Side-chain replacements in a nanobody against YdfQ

A protein surface that mixes charged, polar and hydrophobic groups poses an awkward chemical problem. Covering the hydrophobic parts releases water and favors association, but each polar group buried along with them needs a new partner. The site considered here, on the thioredoxin-like protein YdfQ from Bacillaceae, was such a surface, and the binder was a nanobody. All structures and binding outcomes described here came from prediction, and none was measured.

Target sequence: MREFKQLTSIAMVKNFVQSHSLTFLFISRPDCSVCHGLFPQVQALMSHYPEIKPGHINADQVPETAGEFSVFTVPVLLLFVEGKEYLREARIVHLQLLDEKVGRIYKNVAG

Starting nanobody: QVQLQESGGGLVQAGGSLRLSCTTSGFKFPPIILSWFRQAPGEEREFVGEIDQIEDSTRYADSVKGRFTISRDNAKNTFYLQMNSLKTEDTAVYYCARRRFLYNSSVGPENYDPWGQGTQVTVSS

The two are predicted to dock like this:
């Protein structure tokens, strides 16, 4: 089960994405029941990808997330490679498909 | 150390074609974004085009769109620039370069490392 870094300001978020070669963001809100059910499953999935640096954003705490990443609903899951967004899953997340997409990117870029 | 090396330059008549190669070495995985630039004497380096390995997409400067095509062969650690319908204004030293930080889509030269050494393309009238 992977611990996710809590990203509590837009400056932290931007630095996190730009400071690591492979980063994953889980964006949620406290009142999102789907997010609560999904998060532990995503934590378990990220255990398969040790080179990914995972972070969590509370969109209520970091409202700039909407403008920065075009996030208008939750949950949103993003994967960045060297600061560029290559994967986006929103609202209804299919974990098997997520794993396949993350795995394809990881195989090409993890060292 | 990671390295890029261009080859395939030469002299060609206007209307002709050349294929440039950019061979990569020392990389654990192929460059994710590989770009081509060119520089004529007395000018700054000019973006020509690029390929993104993850999106499997290409984009080109307006001056070469429709005439130039970028491709790759990962088994050979090589990227290609196919140049067709060459014009005398295409005469330049051509460079390949890896985008260092993928976040910024700006084509400023500071966003690239490493660079190849360049290969001369001369298009005669």
């Amino acid at each position: 089960m992977r611990e996710f870094k809590q990203l509590t300001s837009i400056a932290m978020v931007k630095n996190f994405v730009q400071s690591h070669s492979l980063t994953f963001l889980f964006i949620s809100r406290p009142d999102c029941s789907v997010c609560h059910g999904l998060f532990p499953q995503v934590q378990a999935l990220m255990s398969h990808y040790p080179e990914i640096k995972p972070g969590h954003i509370n969109a209520d705490q970091v409202p700039e997330t909407a403008g920065e990443f075009s996030v208008f609903t939750v949950p949103v899951l993003l994967l960045f490679v060297e600061g560029k967004e290559y994967l986006r899953e929103a609202r209804i997340v299919h974990l098997q498909l997520l794993d396949e997409k993350v795995g394809r990117i990881y195989k090409n870029v993890a060292g | 150390q990671v390295q890029l090396q261009e080859s395939g330059g030469g002299l060609v008549q206007a209307g002709g074609s050349l294929r440039l190669s950019c061979t990569t070495s020392g990389f654990k995985f192929p460059p994710i974004i590989l770009s081509w630039f060119r520089q004529a004497p007395g000018e700054e380096r000019e973006f020509v085009g690029e390929i993104d390995q993850i999106e499997d997409s290409t984009r080109y400067a307006d001056s070469v769109k429709g005439r130039f095509t970028i491709s790759r062969d990962n088994a050979k650690n090589t990227f290609y620039l196919q140049m067709n319908s060459l014009k005398t204004e295409d005469t330049a030293v051509y460079y390949c370069a890896r985008r260092r930080f993928l976040y910024n889509s700006s084509v400023g030269p500071e966003n690239y490392d490493p660079w190849g050494q360049g290969t001369q393309v001369t298009v005669s009238s």

Numbering ran sequentially along each chain, without an antibody numbering scheme. Each variant was a single replacement in the best design so far and was carried forward only if it outranked that design. The starting nanobody could not be placed on the target with confidence.

The first variant, D to Y at position 52 in CDR2, was predicted to impair binding. It exchanged a short carboxylate for a large aromatic ring. Neither version had a reliable position on the target, so no particular contact could be blamed, and the aspartate stayed.

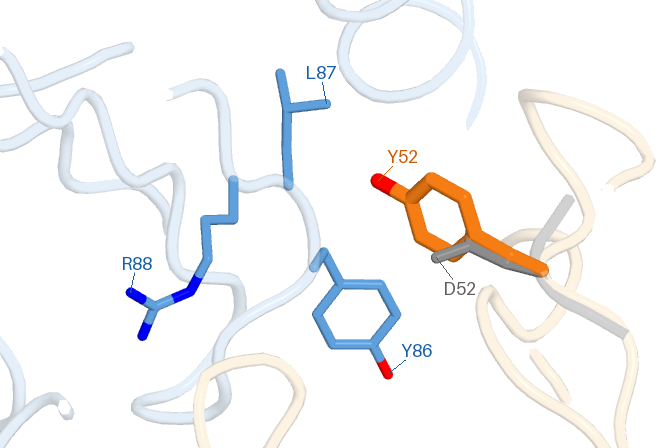
D to Y at position 52 near target Y86, L87 and R88, with the old binder laid onto the new pose; in the close-ups, the old side chain is gray, the new one orange and the target's residues blue. Throughout, dashed lines are the polar contacts of just the one model drawn; the description keeps to bonds found in a majority of the models.

With D to I at position 52, computed binding also went down. The placement remained too uncertain to interpret. Aromatic and aliphatic replacements had both fared worse than aspartate, which hinted that its charge or small size was useful here.

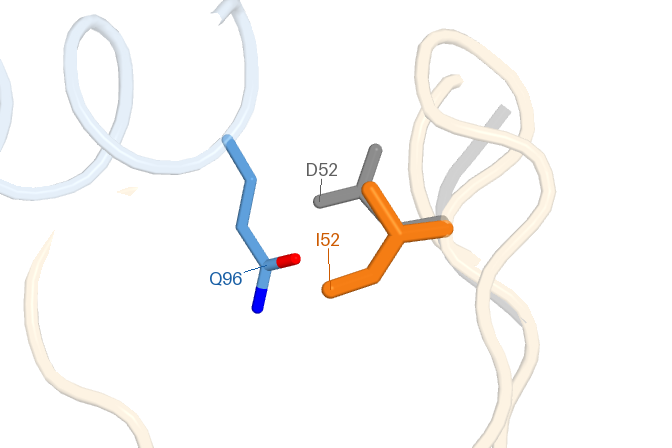
D to I at position 52 with target Q96, the old binder superimposed on the new pose.

In CDR1, K to A at position 28 was disfavored by the calculation. Alanine removed a positive charge and most of a long, flexible side chain. Without a trustworthy model of the complex, the cost could not be traced to a target partner, and the lysine was retained.

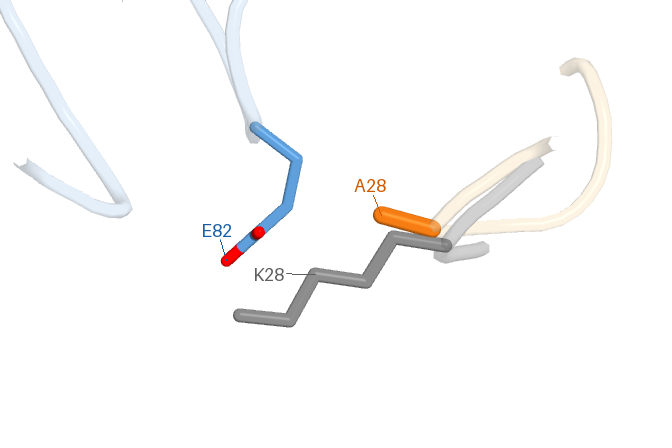
K to A at position 28 with target E82, the old binder overlaid on the new pose.

Further along CDR1, I to F at position 32 was predicted to diminish binding. The side chain stayed hydrophobic but grew larger, and the nanobody still found no well-defined orientation. The starting sequence remained the best design so far.

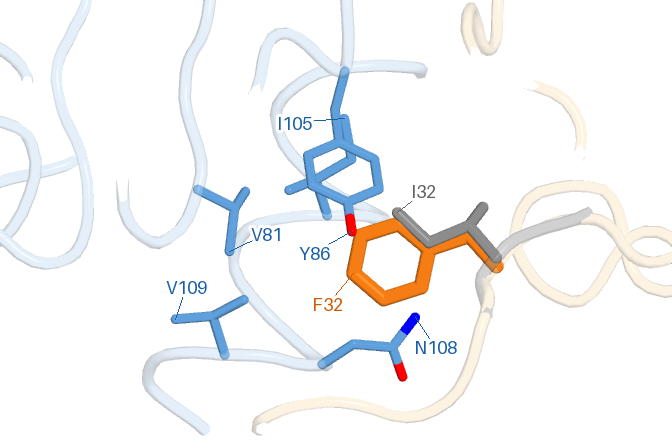
I to F at position 32 with target V81, Y86, I105, N108 and V109, the old binder laid onto the new pose.

With I to P at position 32, the modelled interaction became much stronger. The nanobody now took up a confidently predicted position, with its P32 resting against target V81 and E82. Proline is compact and restricts the backbone, so it may have shaped CDR1 to fit where isoleucine and phenylalanine could not. This variant became the best design so far.

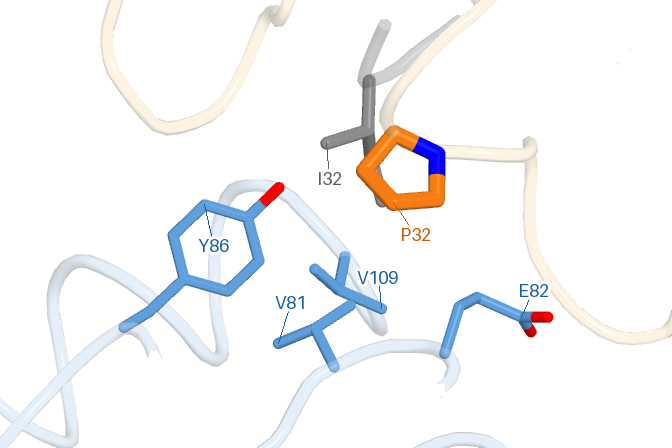
I to P at position 32 beside target V81, E82, Y86 and V109.

On that background, Y to R at position 103 in CDR3 sent computed binding sharply down. The tyrosine had lain against target K14, V17, E68 and F69, whereas the arginine variant could no longer be placed reliably. Although arginine might in principle have paired with target E68, the patch seemed to suit a broad, neutral ring better. Tyrosine was kept.

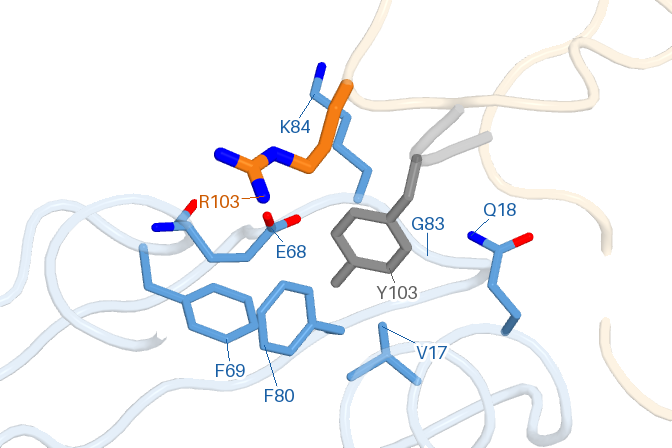
Y to R at position 103 among target residues including V17, Q18, E68 and F69, the variant laid onto the earlier design's pose.

Back in CDR1, P to R at position 30 was predicted to improve binding. Proline had only grazed target V109. Arginine packed against that valine, made a main-chain to main-chain hydrogen bond with it, and also hydrogen bonded to the backbone of target N108. Proline has neither a backbone NH nor side-chain donors, so the gain plausibly came from satisfying these polar groups. Elsewhere, binder P32 gained contact with target Y86 and binder Q53 gained a backbone hydrogen bond to target N108, while binder F101 lost one to target Q18. The arginine was carried forward with P32.

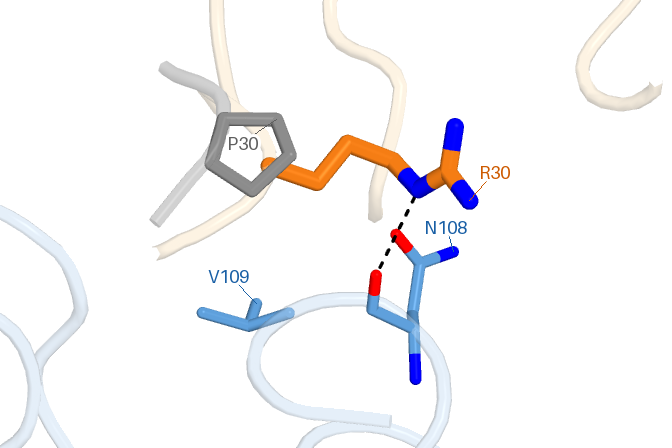
P to R at position 30 beside target N108 and V109.

The replacement of I to V at position 33, also in CDR1, left computed binding essentially unchanged. Isoleucine had brushed target K84 and Y86, and valine brushed only Y86. The missing methyl group apparently mattered little at so marginal a contact, and the best design so far kept its isoleucine.

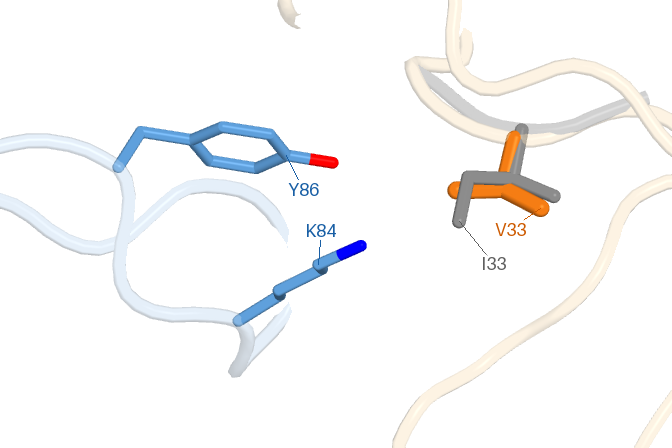
I to V at position 33 with target K84 and Y86.

The modelled interaction weakened with K to H at position 28. Lysine had formed a salt bridge with target E51, which the shorter and mostly neutral histidine scarcely reached. Together with the earlier alanine result, this suggested that the position needed both length and positive charge. Lysine stayed.

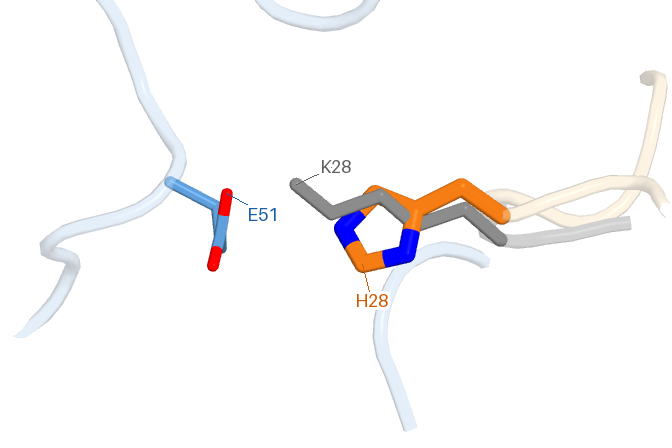
K to H at position 28 with target E51.

Next door, F to R at position 29 was predicted to impair binding. Phenylalanine had nestled among target S21, E51, V109 and A110. Arginine gained a salt bridge with E51 but, of the other contacts, kept only V109. Also lost were the backbone hydrogen bonds from binder R30 to target V109 and from binder Q53 to target N108, and the salt bridge between binder E55 and target K84. The new ion pair seemed a poor trade for the ring's packing and these nearby interactions, and the variant was dropped.

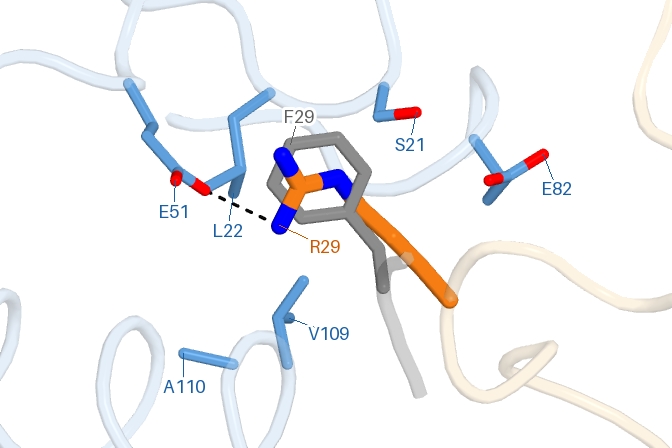
F to R at position 29 among target S21, L22, E51, E82, V109 and A110.

In CDR2, I to L at position 54 was strongly disfavored by the calculation. Isoleucine had sat against target V81, Y86 and V109. Leucine touched all of these and N108 as well, although binder Q53 lost its backbone hydrogen bond to target N108. The contacts did not account well for so large a drop. Moving the branch point outward may have spoiled a close fit, and isoleucine was retained.

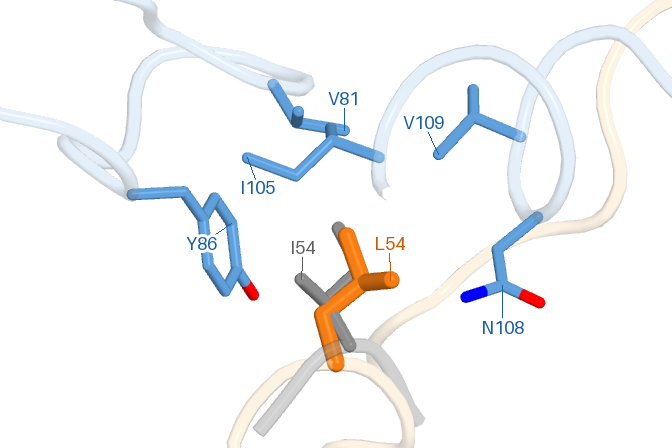
I to L at position 54 with target V81, Y86, I105, N108 and V109.

Computed binding fell steeply with R to L at position 30. Arginine had been hydrogen bonded to the backbone of target N108 and V109, and with leucine the complex lost its defined arrangement. A branched hydrocarbon was probably a poor match for this polar edge. Missing hydrogen bonds could not be the whole explanation, however, since proline had supported a confident placement without them. Arginine remained.

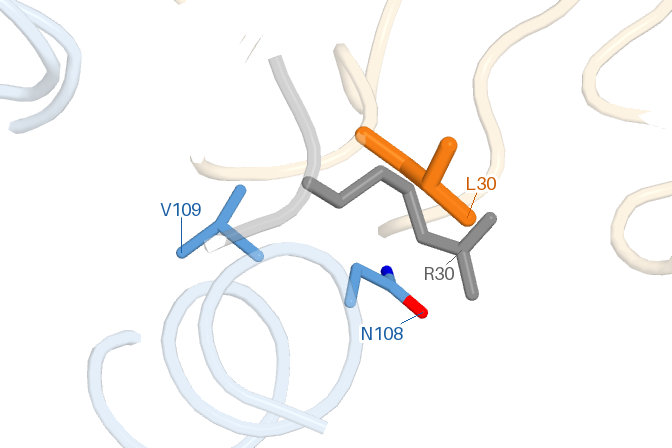
R to L at position 30 with target N108 and V109.

The replacement of E to L at position 55 in CDR2 was predicted to boost binding. Glutamate had formed a salt bridge with target K84 while leaning on target Y86. Leucine gave up the salt bridge and kept the contact with the ring. Surface ion pairs often contribute little once the cost of shedding water is paid, and a nonpolar side chain may simply have been a better cover for the tyrosine. Binder L55 joined R30 and P32 in the best design so far.

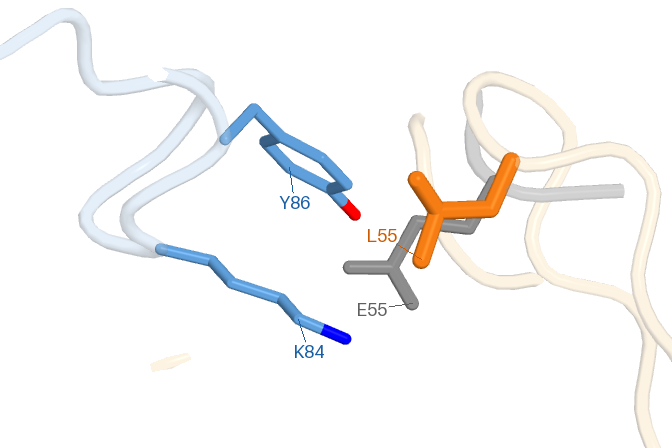
E to L at position 55 beside target K84 and Y86.

In that design, I to S at position 54 made the modelled interaction much weaker. Isoleucine had occupied a hydrophobic patch formed by target V81, Y86, I105 and V109, and the serine variant had no dependable placement. A small hydroxyl-bearing side chain would have covered little of that patch. Since leucine had also fared badly, the position appeared to need isoleucine's shape as well as its hydrophobicity, and it was left alone.

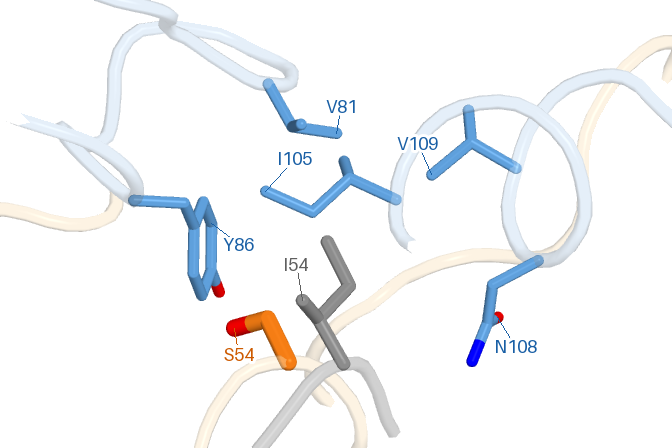
I to S at position 54 with target V81, Y86, I105, N108 and V109, the variant overlaid on the earlier design's pose.

With R to K at position 30, predicted binding stayed about level. Lysine preserved a hydrogen bond to target N108 and the main-chain pairing with target V109, but lacked arginine's bond to the N108 backbone and its packing against V109. Those extra contacts seemed dispensable as long as a long, basic side chain was present. With no clear gain, arginine was kept.

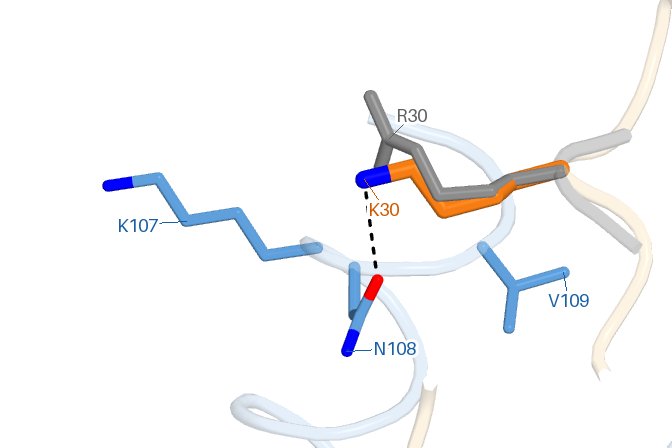
R to K at position 30 with target K107, N108 and V109.

The variant with F to L at position 29 was predicted to diminish binding greatly. Phenylalanine had spanned target S21, L22, E51, V109 and A110, while leucine reached L22, V109 and A110 but missed S21 and E51. Hydrophobicity alone thus seemed insufficient. Both this result and the one for arginine pointed to a need for the broad, flat ring, which stayed in place.

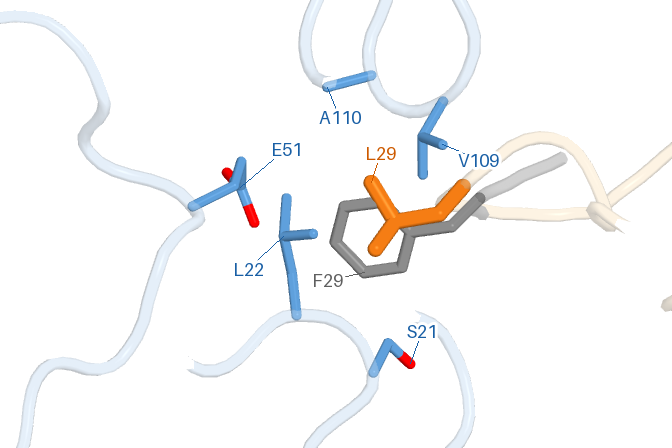
F to L at position 29 among target S21, L22, V109 and A110.

In CDR3, the calculation disfavored Y to E at position 103. Tyrosine had covered target K14, Q18, E68 and F69 and hydrogen bonded to E68. Glutamate left that patch and lay against target K84, as binder L102 now did too, and binder R98 lost its salt bridge with target E82. Losing the ring, perhaps along with repulsion from target E68, appeared to have shifted the loop. Neither charge had substituted for tyrosine, which was retained.

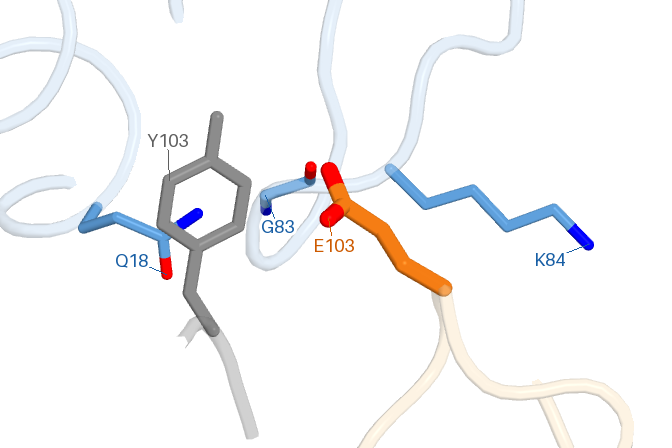
Y to E at position 103 with target Q18, G83 and K84, the old binder superimposed on the new pose.

Computed binding went down with R to K at position 99, also in CDR3. Arginine had made only glancing contact with target E82, and lysine had no consistent partner. The larger changes lay elsewhere. Binder L102 gained contact with target E82 and K84, but binder Q53 lost its backbone hydrogen bond to target N108, binder R98 its salt bridge with target E82, and binder Y103 its contact with target K14. The arginine may have acted indirectly by supporting the loop's shape, and it was kept.

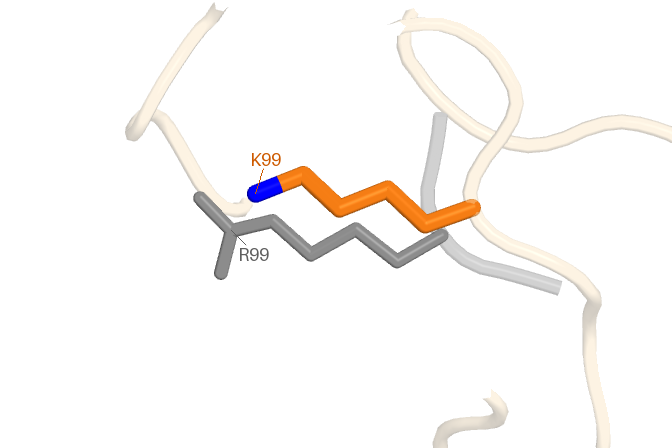
R to K at position 99, with no target residue near enough to be drawn.

The best design overall combined I to P at position 32, P to R at position 30 and E to L at position 55. Its predicted binding was far better than that of the starting nanobody, and its interface was modelled with confidence.

Final sequence: QVQLQESGGGLVQAGGSLRLSCTTSGFKFRPPILSWFRQAPGEEREFVGEIDQILDSTRYADSVKGRFTISRDNAKNTFYLQMNSLKTEDTAVYYCARRRFLYNSSVGPENYDPWGQGTQVTVSS

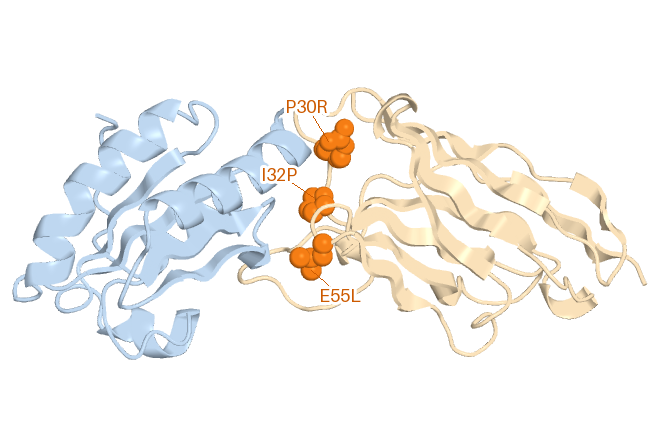
The whole final complex, with the target in pale blue, the binder in pale orange and the side chains that differ from the start as orange spheres.

Taken together, the predictions favored a binder that covered the hydrophobic surface around target V81, Y86, I105 and V109 with closely fitting side chains: isoleucine at binder position 54, a compact proline at 32 and a nonpolar leucine at 55. They also favored aromatic rings at two further patches, phenylalanine at 29 against target S21, L22, E51, V109 and A110, and tyrosine at 103 against target K14, Q18, E68 and F69.

For the polar groups, the preferred residues were lysine at binder position 28, opposite target E51, and arginine or lysine at 30, hydrogen bonded along target N108 and V109. Aspartate at 52 paired with target K84 and hydrogen bonded to target Y86 in the final model, a possible reason why its replacements had been disfavored. That model also linked binder Q53 to target N108, binder R98 to target E82, and binder F101 to target Q18, G83 and K84, although no variant tested those positions. Binder position 33 tolerated valine, while 99 favored arginine despite little direct contact.

What the predictions argued against was putting charged or smaller side chains in place of the rings at binder positions 29 and 103, removing the charge at 28, 30 or 52, adding bulk at 32, and shrinking or reshaping the isoleucine at 54. Conservative-looking replacements could be costly, and an extra salt bridge was no assurance of better computed binding where the target offered a surface to pack against.